The target is methylated-DNA--[protein]-cysteine S-methyltransferase from a Calditrichota bacterium.

Target sequence: MAGCTENFWVTECKKQLREYFSGERKQFELPLRPSGTAFQRRVWQLLQTIPCGQTTTYGKIAEELGDKKVVRAVGQANGSNPIAIIIPCHRVIGKNDMLIGYGGGLWRKEWLLRHEGYLLI

Starting minibinder: QMSLAEQIRIFIEINLLSKGFKNFASRLSKEKKKAYKKLRKAAKKKDKNGEDMEELLDELLELIADFIAPQ

Predicted complex (target, then binder):
């Protein structure tokens, strides 16, 4: 029991990260259970439905939650993501393809979107 | 183009060193908070010295294992 398979999912996560960065993996297949408020967890679950190479908007996520008035709170929950890249908060942008912001800096958000094939430049 | 090692560095920088993602540490156990602070120190030192951060990936993933493993 102890020390036998205790890091299977950590090892799997590392494998999937290497595959993602190499371009071989487009979707993480991990049993994610991040701690957070109920609202945060709902936002983070919606983020995981955004395909690699695609984006959505903060407003569309608010609509999916059933309340267009929570757009700012969606942005805050998006920025409180405890596992960047694996939970793809970088795939949420503003209207008219405006990147808006990213906790890791806009150049990294641009890099990720270019890596995924959404941005060409 | 970045090498694979540099791409993994981006993951560590975003999740461990960036201001916008630091707050997940408040959700860690007391023991893991101490490990997090130690890991951040090591990462800051390697960043300052231009050193490879790949060896820190295992430590980071073990630190957040509760978020990526079923119980």
């Amino acid at each position: 029991m102890a020390g036998c398979t205790e890091n299977f999912w950590v090892t799997e996560c590392k494998k999937q990260l290497r595959e993602y960065f190499s371009g071989e993996r487009k979707q993480f297949e991990l049993p994610l259970r991040p701690s957070g408020t109920a609202f945060q967890r709902r936002v983070w679950q919606l983020l995981q439905t955004i395909p690699c190479g695609q984006t959505t908007t903060y407003g569309k996520i608010a609509e999916e939650l059933g309340d267009k008035k929570v757009v700012r709170a969606v942005g805050q929950a998006n920025g409180s993501n405890p596992i960047a890249i694996i939970i793809p908060c970088h795939r949420v942008i503003g209207k008219n393809d405006m990147l808006i912001g990213y906790g890791g800096g806009l150049w990294r958000k641009e890099w990720l979107l270019r890596h995924e094939g959404y941005l060409l430049i | 183009q970045m090498s694979l090692a540099e791409q993994i560095r981006i993951f560590i920088e975003i999740n461990l060193l960036s201001k916008g993602f630091k707050n997940f540490a408040s959700r860690l156990s007391k023991e893991k908070k101490k490990a997090y602070k130690k890991l951040r120190k090591a990462a800051k030192k390697k960043d300052k010295n231009g050193e490879d951060m790949e060896e820190l990936l295992d430590e980071l993933l073990e630190l957040i294992a509760d978020f990526i493993a079923p119980q």

All structures and outcomes here are computed predictions, and none has experimental confirmation.

## Round 1

Problem: The binder takes I to M at position 10, F to H at position 11, K to Y at position 19 and I to Y at position 68. Which way does affinity shift?

Solution: Downward; affinity likely drops, so the starting design remains the running best. Binder M10 and Y68 reach more target surface, but H11 loses target I86. A polar ring may suit the greasy patch around target L17, F21 and I85 poorly.

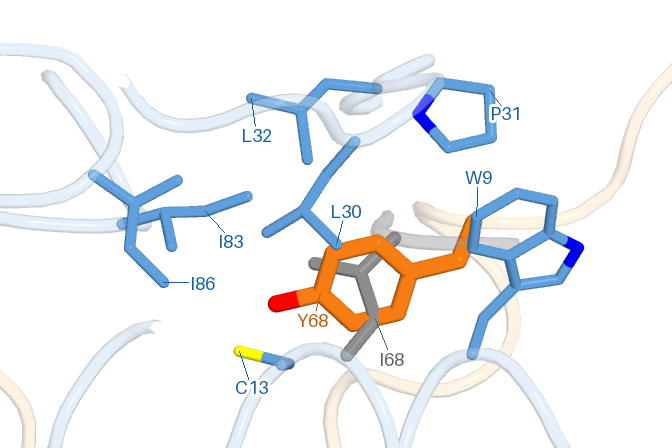
I to Y at position 68 near target W9, C13 and L32, with the old side chain gray, the new one orange and target residues blue. In every panel, a dashed line is a polar contact in that particular model; only those that persist from model to model count as bonds in the text.

## Round 2

Problem: Suppose Q to Y at position 7, I to Y at position 8, I to Y at position 14 and L to W at position 61 are introduced. What happens to binding?

Solution: It probably weakens, and the changes are dropped. Binder Y8 hydrogen-bonds to target R18, but Y14 loses target Y102, and binder L57 and D58 stop leaning on target K14. The added rings may prop the helices away.

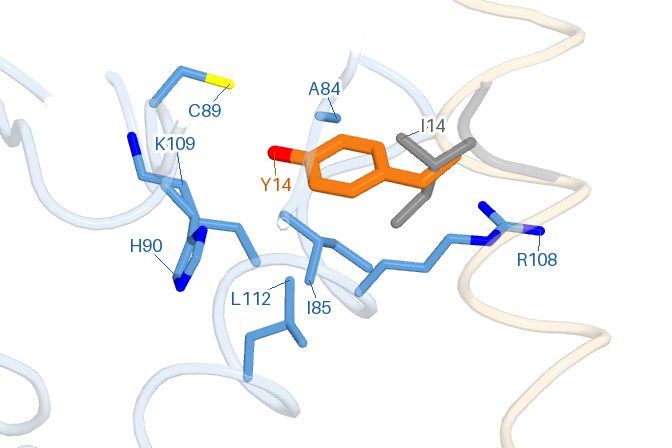
I to Y at position 14, with target A84, I85, R108 and L112.

## Round 3

Problem: Do L to H at position 4, F to V at position 11, I to L at position 14 and L to I at position 61 help or hurt?

Solution: They are predicted to hurt and are discarded. Binder H4 leaves target F21, while V11 keeps only F21, giving up target L17, I85 and I86. Binder I61 also loses target L17, so that hydrophobic patch seems underfilled.

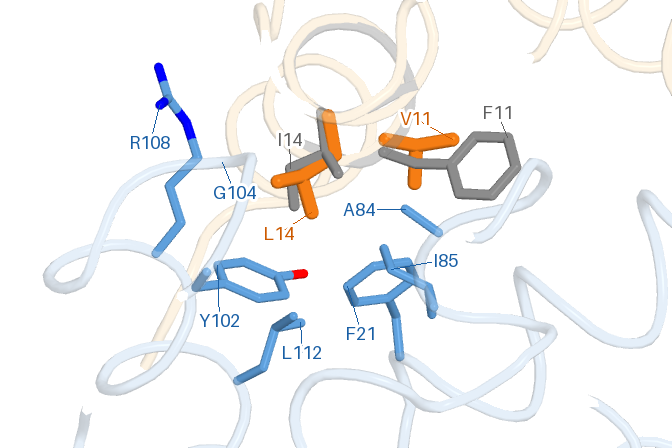
I to L at position 14 and F to V at position 11, with target F21, I85 and Y102.

## Round 4

Problem: Which way does affinity move with N to S at position 23, R to Y at position 27, L to Q at position 61 and A to Q at position 69?

Solution: Downward; it likely falls, and the running best stands. Binder Y27 gains target W44 and P82, but polar Q61 lets go of target V10 and L17. New contacts at the rim may not repay that lost hydrophobic cover.

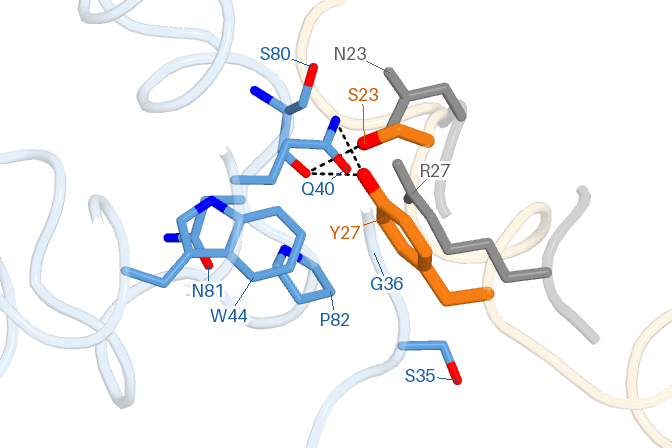
R to Y at position 27 and N to S at position 23, with target Q40, W44 and P82.

## Round 5

Problem: Suppose the binder receives Q to G at position 7 and D to Q at position 58. How does binding respond?

Solution: It likely improves greatly, making this the running best. Binder G7 only grazes target F21 and W111, yet its neighbors I8, I10 and F11 gain target F21, W107 and I83, respectively. Binder Q58 replaces a salt bridge to target K14 with a hydrogen bond. Removing a side chain may let the first helix settle closer, though neither change is tested alone.

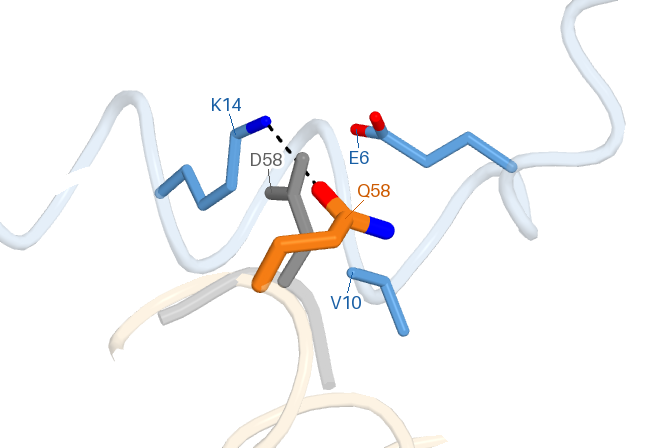
D to Q at position 58, with target E6, V10 and K14.

## Round 6

Problem: Do E to D at position 13, N to F at position 15, F to L at position 67 and P to E at position 70 help or hurt?

Solution: Neither, by prediction, so none is kept. Binder D13 retains the salt bridge to target R108, and L67 the backbone hydrogen bond to target R33. Binder F15 loses the hydrogen bond to target A84 but still covers it, which may soften the loss.

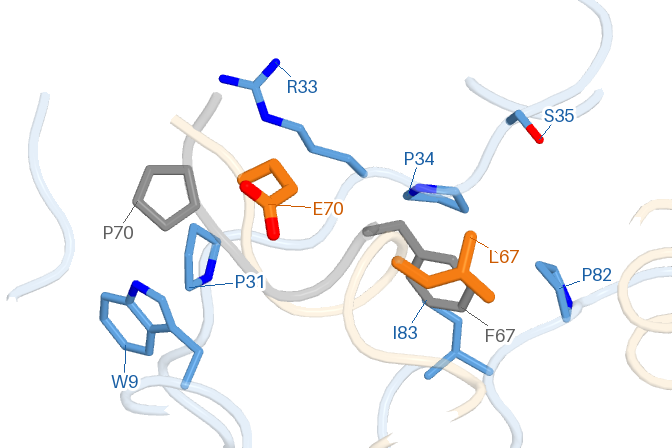
F to L at position 67 and P to E at position 70, with target P31, R33 and I83.

## Round 7

Problem: In which direction do A to S at position 5, E to M at position 13, I to S at position 14 and A to V at position 25 shift affinity?

Solution: Upward; affinity likely rises, and this becomes the running best. Binder S14 hydrogen-bonds to target Y102, perhaps fitting where isoleucine is cramped. Binder M13 lies against target R108, whose salt bridge passes to binder D47. Binder S5 and V25 sit outside the interface.

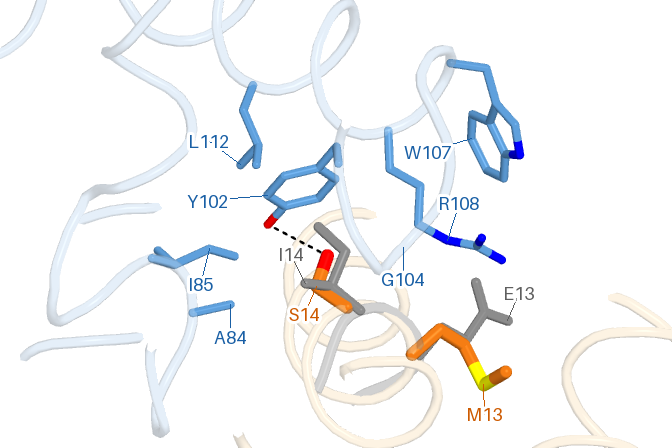
I to S at position 14 and E to M at position 13, with target Y102 and R108.

## Round 8

Problem: Suppose I to F at position 10, M to Y at position 13, R to L at position 27 and A to M at position 69 come next. What happens to binding?

Solution: It probably weakens, so they are dropped. Binder F10 adds target F21 and I85, but Y13 only brushes target R108. The links from binder S14 to target Y102 and binder D47 to target R108 vanish, suggesting that bulk displaces the helix.

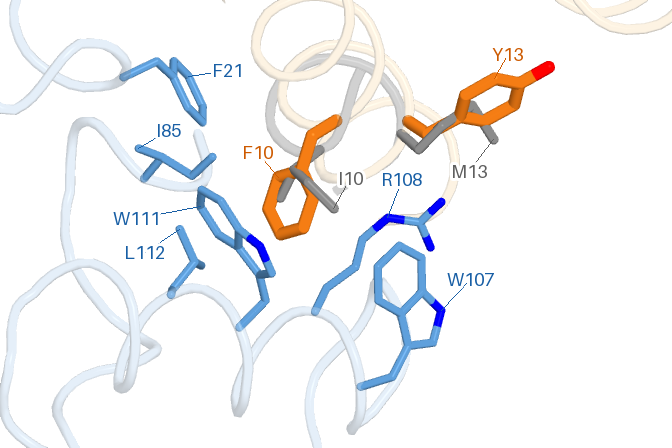
I to F at position 10 and M to Y at position 13, with target F21, R108 and W111.

## Round 9

Problem: Do L to E at position 17 and Q to K at position 58 help or hurt?

Solution: Probably neither; the running best stays. Binder E17 loosens its hold on target G104. Binder K58 swaps the hydrogen bond to target K14 for a salt bridge to target E6, so this position apparently finds a partner of either charge.

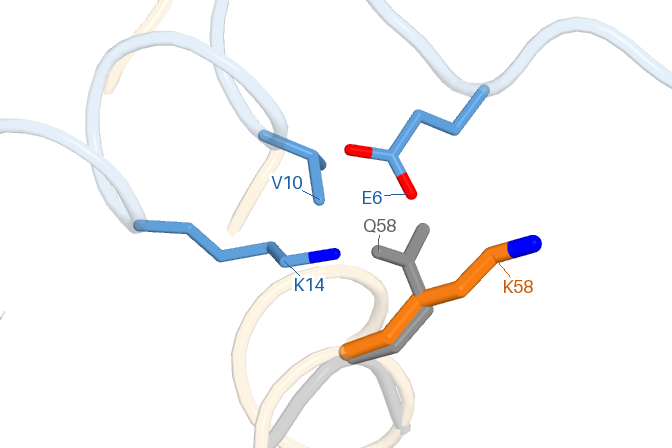
Q to K at position 58, with target E6 and K14.

## Round 10

Problem: Where does affinity go with L to V at position 4, Q to D at position 58, D to P at position 66 and F to I at position 67?

Solution: Upward; it likely rises, giving a new running best. Binder V4 adds target F21 and S22, and D58 restores the salt bridge to target K14. Binder I67 keeps the backbone bond to target R33, and P66 may stiffen that stretch. Reverting position 58 hints that round 5's gain owes more to the glycine.

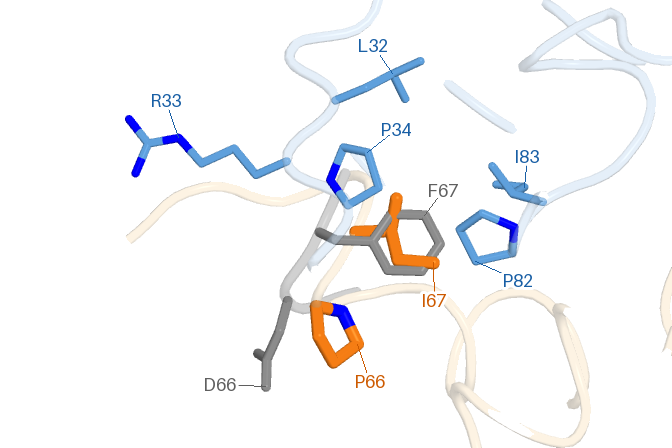
F to I at position 67 and D to P at position 66, with target R33, P82 and I83.

## Round 11

Problem: Suppose L to K at position 17, G to Y at position 20, L to K at position 57 and Q to H at position 71 are made. How does binding fare?

Solution: It probably weakens sharply, and none is kept. Binder K17 sits near target R108 and binder K57 near target R18, inviting repulsion. Binder Y20 gains target W44 and P82 but may act as a wedge, since binder I67 loses target I83.

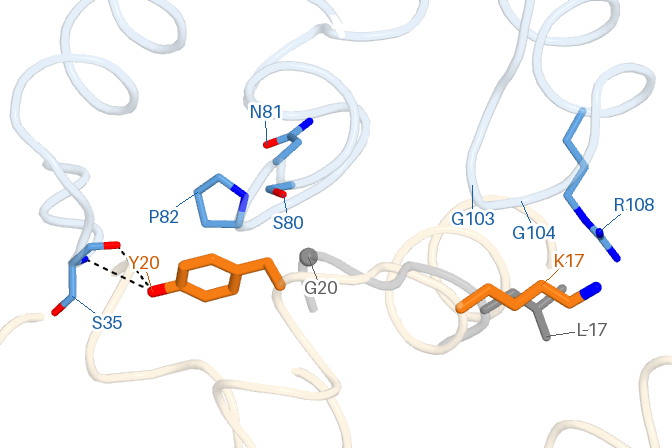
G to Y at position 20 and L to K at position 17, with target S80, P82 and R108.

## Round 12

Problem: Do V to E at position 4, N to I at position 15, L to Y at position 57 and L to W at position 61 help or hurt?

Solution: They likely hurt and are set aside. Binder E4 takes over the salt bridge to target R18 from binder E54 but abandons target F21. Binder I15 loses the hydrogen bond to target A84. The new rings add only target C13, apparently too little compensation.

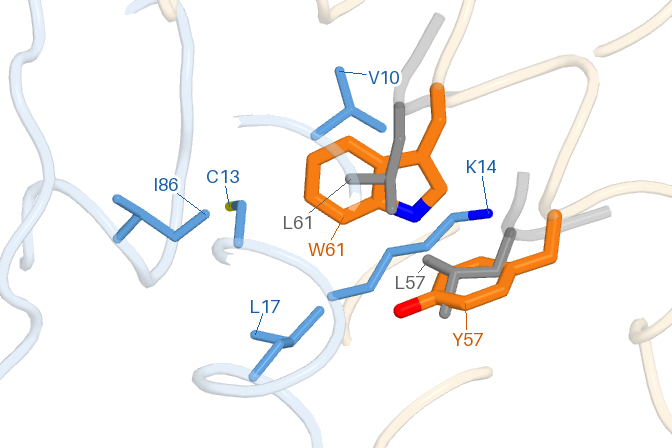
L to W at position 61 and L to Y at position 57, with target V10, C13 and K14.

## Round 13

Problem: Which way do M to S at position 2, S to A at position 14, L to Q at position 17 and R to S at position 27 move affinity?

Solution: Neither way; affinity is likely unchanged, and the running best holds. Binder S2 loses target R114 and H115, while Q17 hydrogen-bonds to target R108. Binder A14 touches target Y102 without a hydrogen bond, so smallness may matter more than the hydroxyl.

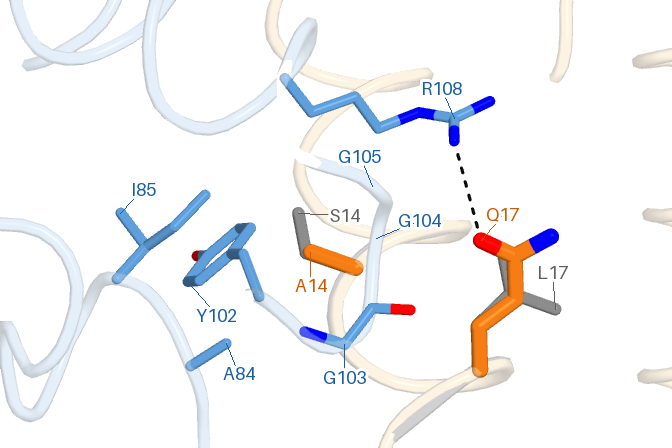
S to A at position 14 and L to Q at position 17, with target Y102, G104 and R108.

## Round 14

Problem: Suppose the binder gets M to Q at position 2, L to F at position 17, G to I at position 20 and Q to E at position 71. What happens to binding?

Solution: It probably weakens, so the changes go. Binder Q2, F17 and E71 all lose touch with the target. Binder I20 presses against target S80 and P82 while binder I67 again loses target I83, suggesting crowding at position 20.

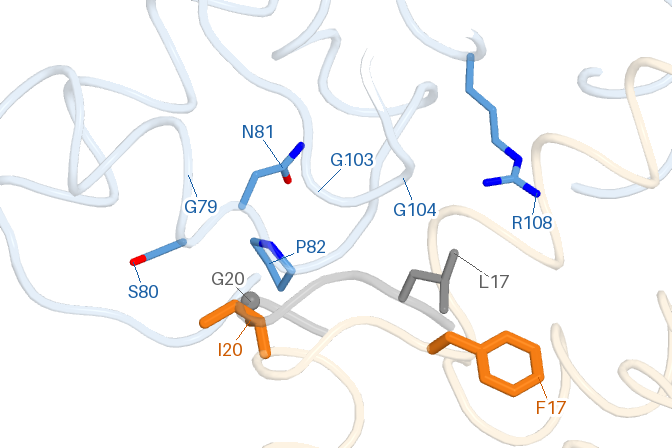
G to I at position 20 and L to F at position 17, with target S80, P82 and G104.

## Round 15

Problem: Do M to N at position 2, E to A at position 6, I to W at position 10 and N to Q at position 15 help or hurt?

Solution: They are expected to hurt and are dropped. Binder N2 and A6 both leave target W111, costing a hydrogen bond, though Q15 still bonds to the target backbone. Binder W10 loses target R108 and L112 and may be too bulky, as binder S14 also parts from target Y102.

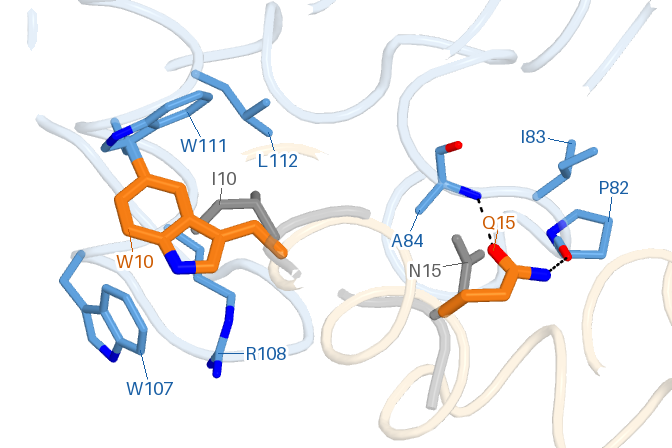
I to W at position 10 and N to Q at position 15, with target A84, W107 and W111.

## Round 16

Problem: How does affinity shift with M to R at position 2, G to Y at position 20, L to E at position 61 and P to W at position 70?

Solution: Downward; it likely drops steeply, leaving the running best in place. Binder R2 approaches the like-charged target R114, and E61 trades target V10 for a salt bridge to target R18. Binder W70 moves from target P31 and R33 toward target W9. Binder Y20 may again crowd target S80.

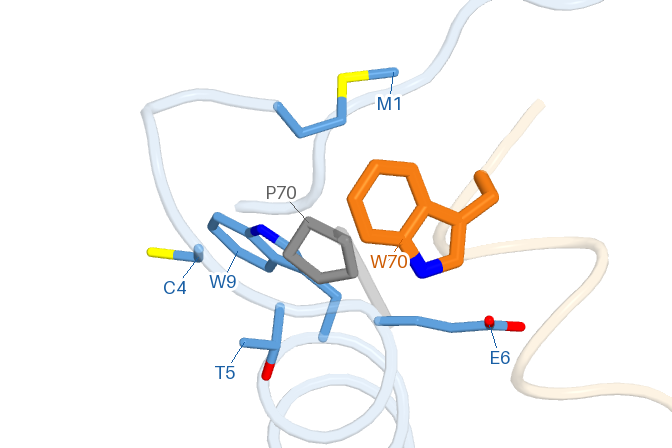
P to W at position 70, with the old binder laid onto the new pose, near target T5, E6 and W9.

## Round 17

Problem: Suppose M to S at position 2, L to Q at position 17, R to S at position 27 and I to L at position 64 are combined. What happens to binding?

Solution: Probably little change, so none is adopted. Binder S2 keeps target W111, Q17 again bonds to target R108, and L64 covers target I83 as isoleucine does, apparently an even exchange.

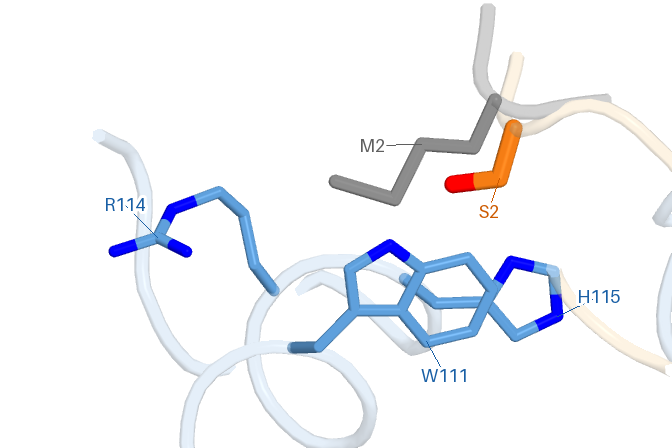
M to S at position 2, with target W111, R114 and H115.

## Round 18

Problem: Do M to S at position 2, V to I at position 4, R to S at position 27 and I to L at position 64 help or hurt?

Solution: Likely neither, and the running best stays. Binder S2 and S27 lie clear of the target, so both positions seem dispensable. Binder I4 keeps target R18 and S22 but loses F21, while L64 retains target I83.

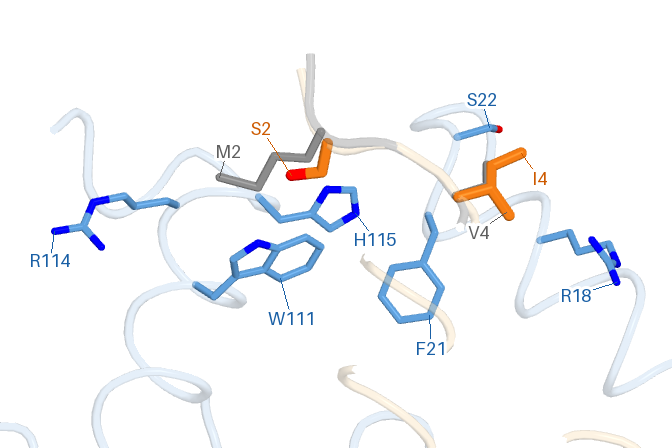
V to I at position 4 and M to S at position 2, with target R18, F21 and W111.

## What the predictions favor

The best design comes from round 10, carries the changes retained from rounds 5 and 7, and is predicted to bind far better than the start.

Final sequence: QMSVSEGIRIFIMSNLLSKGFKNFVSRLSKEKKKAYKKLRKAAKKKDKNGEDMEELLDELLELIAPIIAPQ

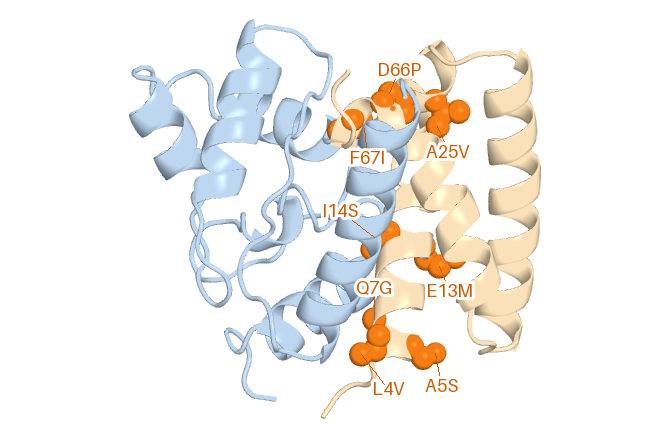
The final complex, target pale blue and binder pale orange, with side chains that differ from the start as orange spheres.

Because changes come in groups, individual preferences are inferences. The predictions favor a hydrophobic center: binder F11 against target L17, F21, I85 and I86, binder I10 against target W107, W111 and L112, and binder L61 against target V10 and K14. Every round replacing one of these lowers predicted affinity.

Around them, the predictions favor small residues: glycine at binder positions 7 and 20, and serine or alanine at 14, beside target Y102. Binder position 4 suits a branched hydrophobic residue, as does 67, whose backbone bonds to target R33. Acidic binder D47, E54 and D58 pair with target R108, R18 and K14, though position 58 tolerates alternatives.

Avoid bulky rings at binder positions 10, 14 and 20, polar residues at 11 and 61, and positive charges near target R18, R108 and R114.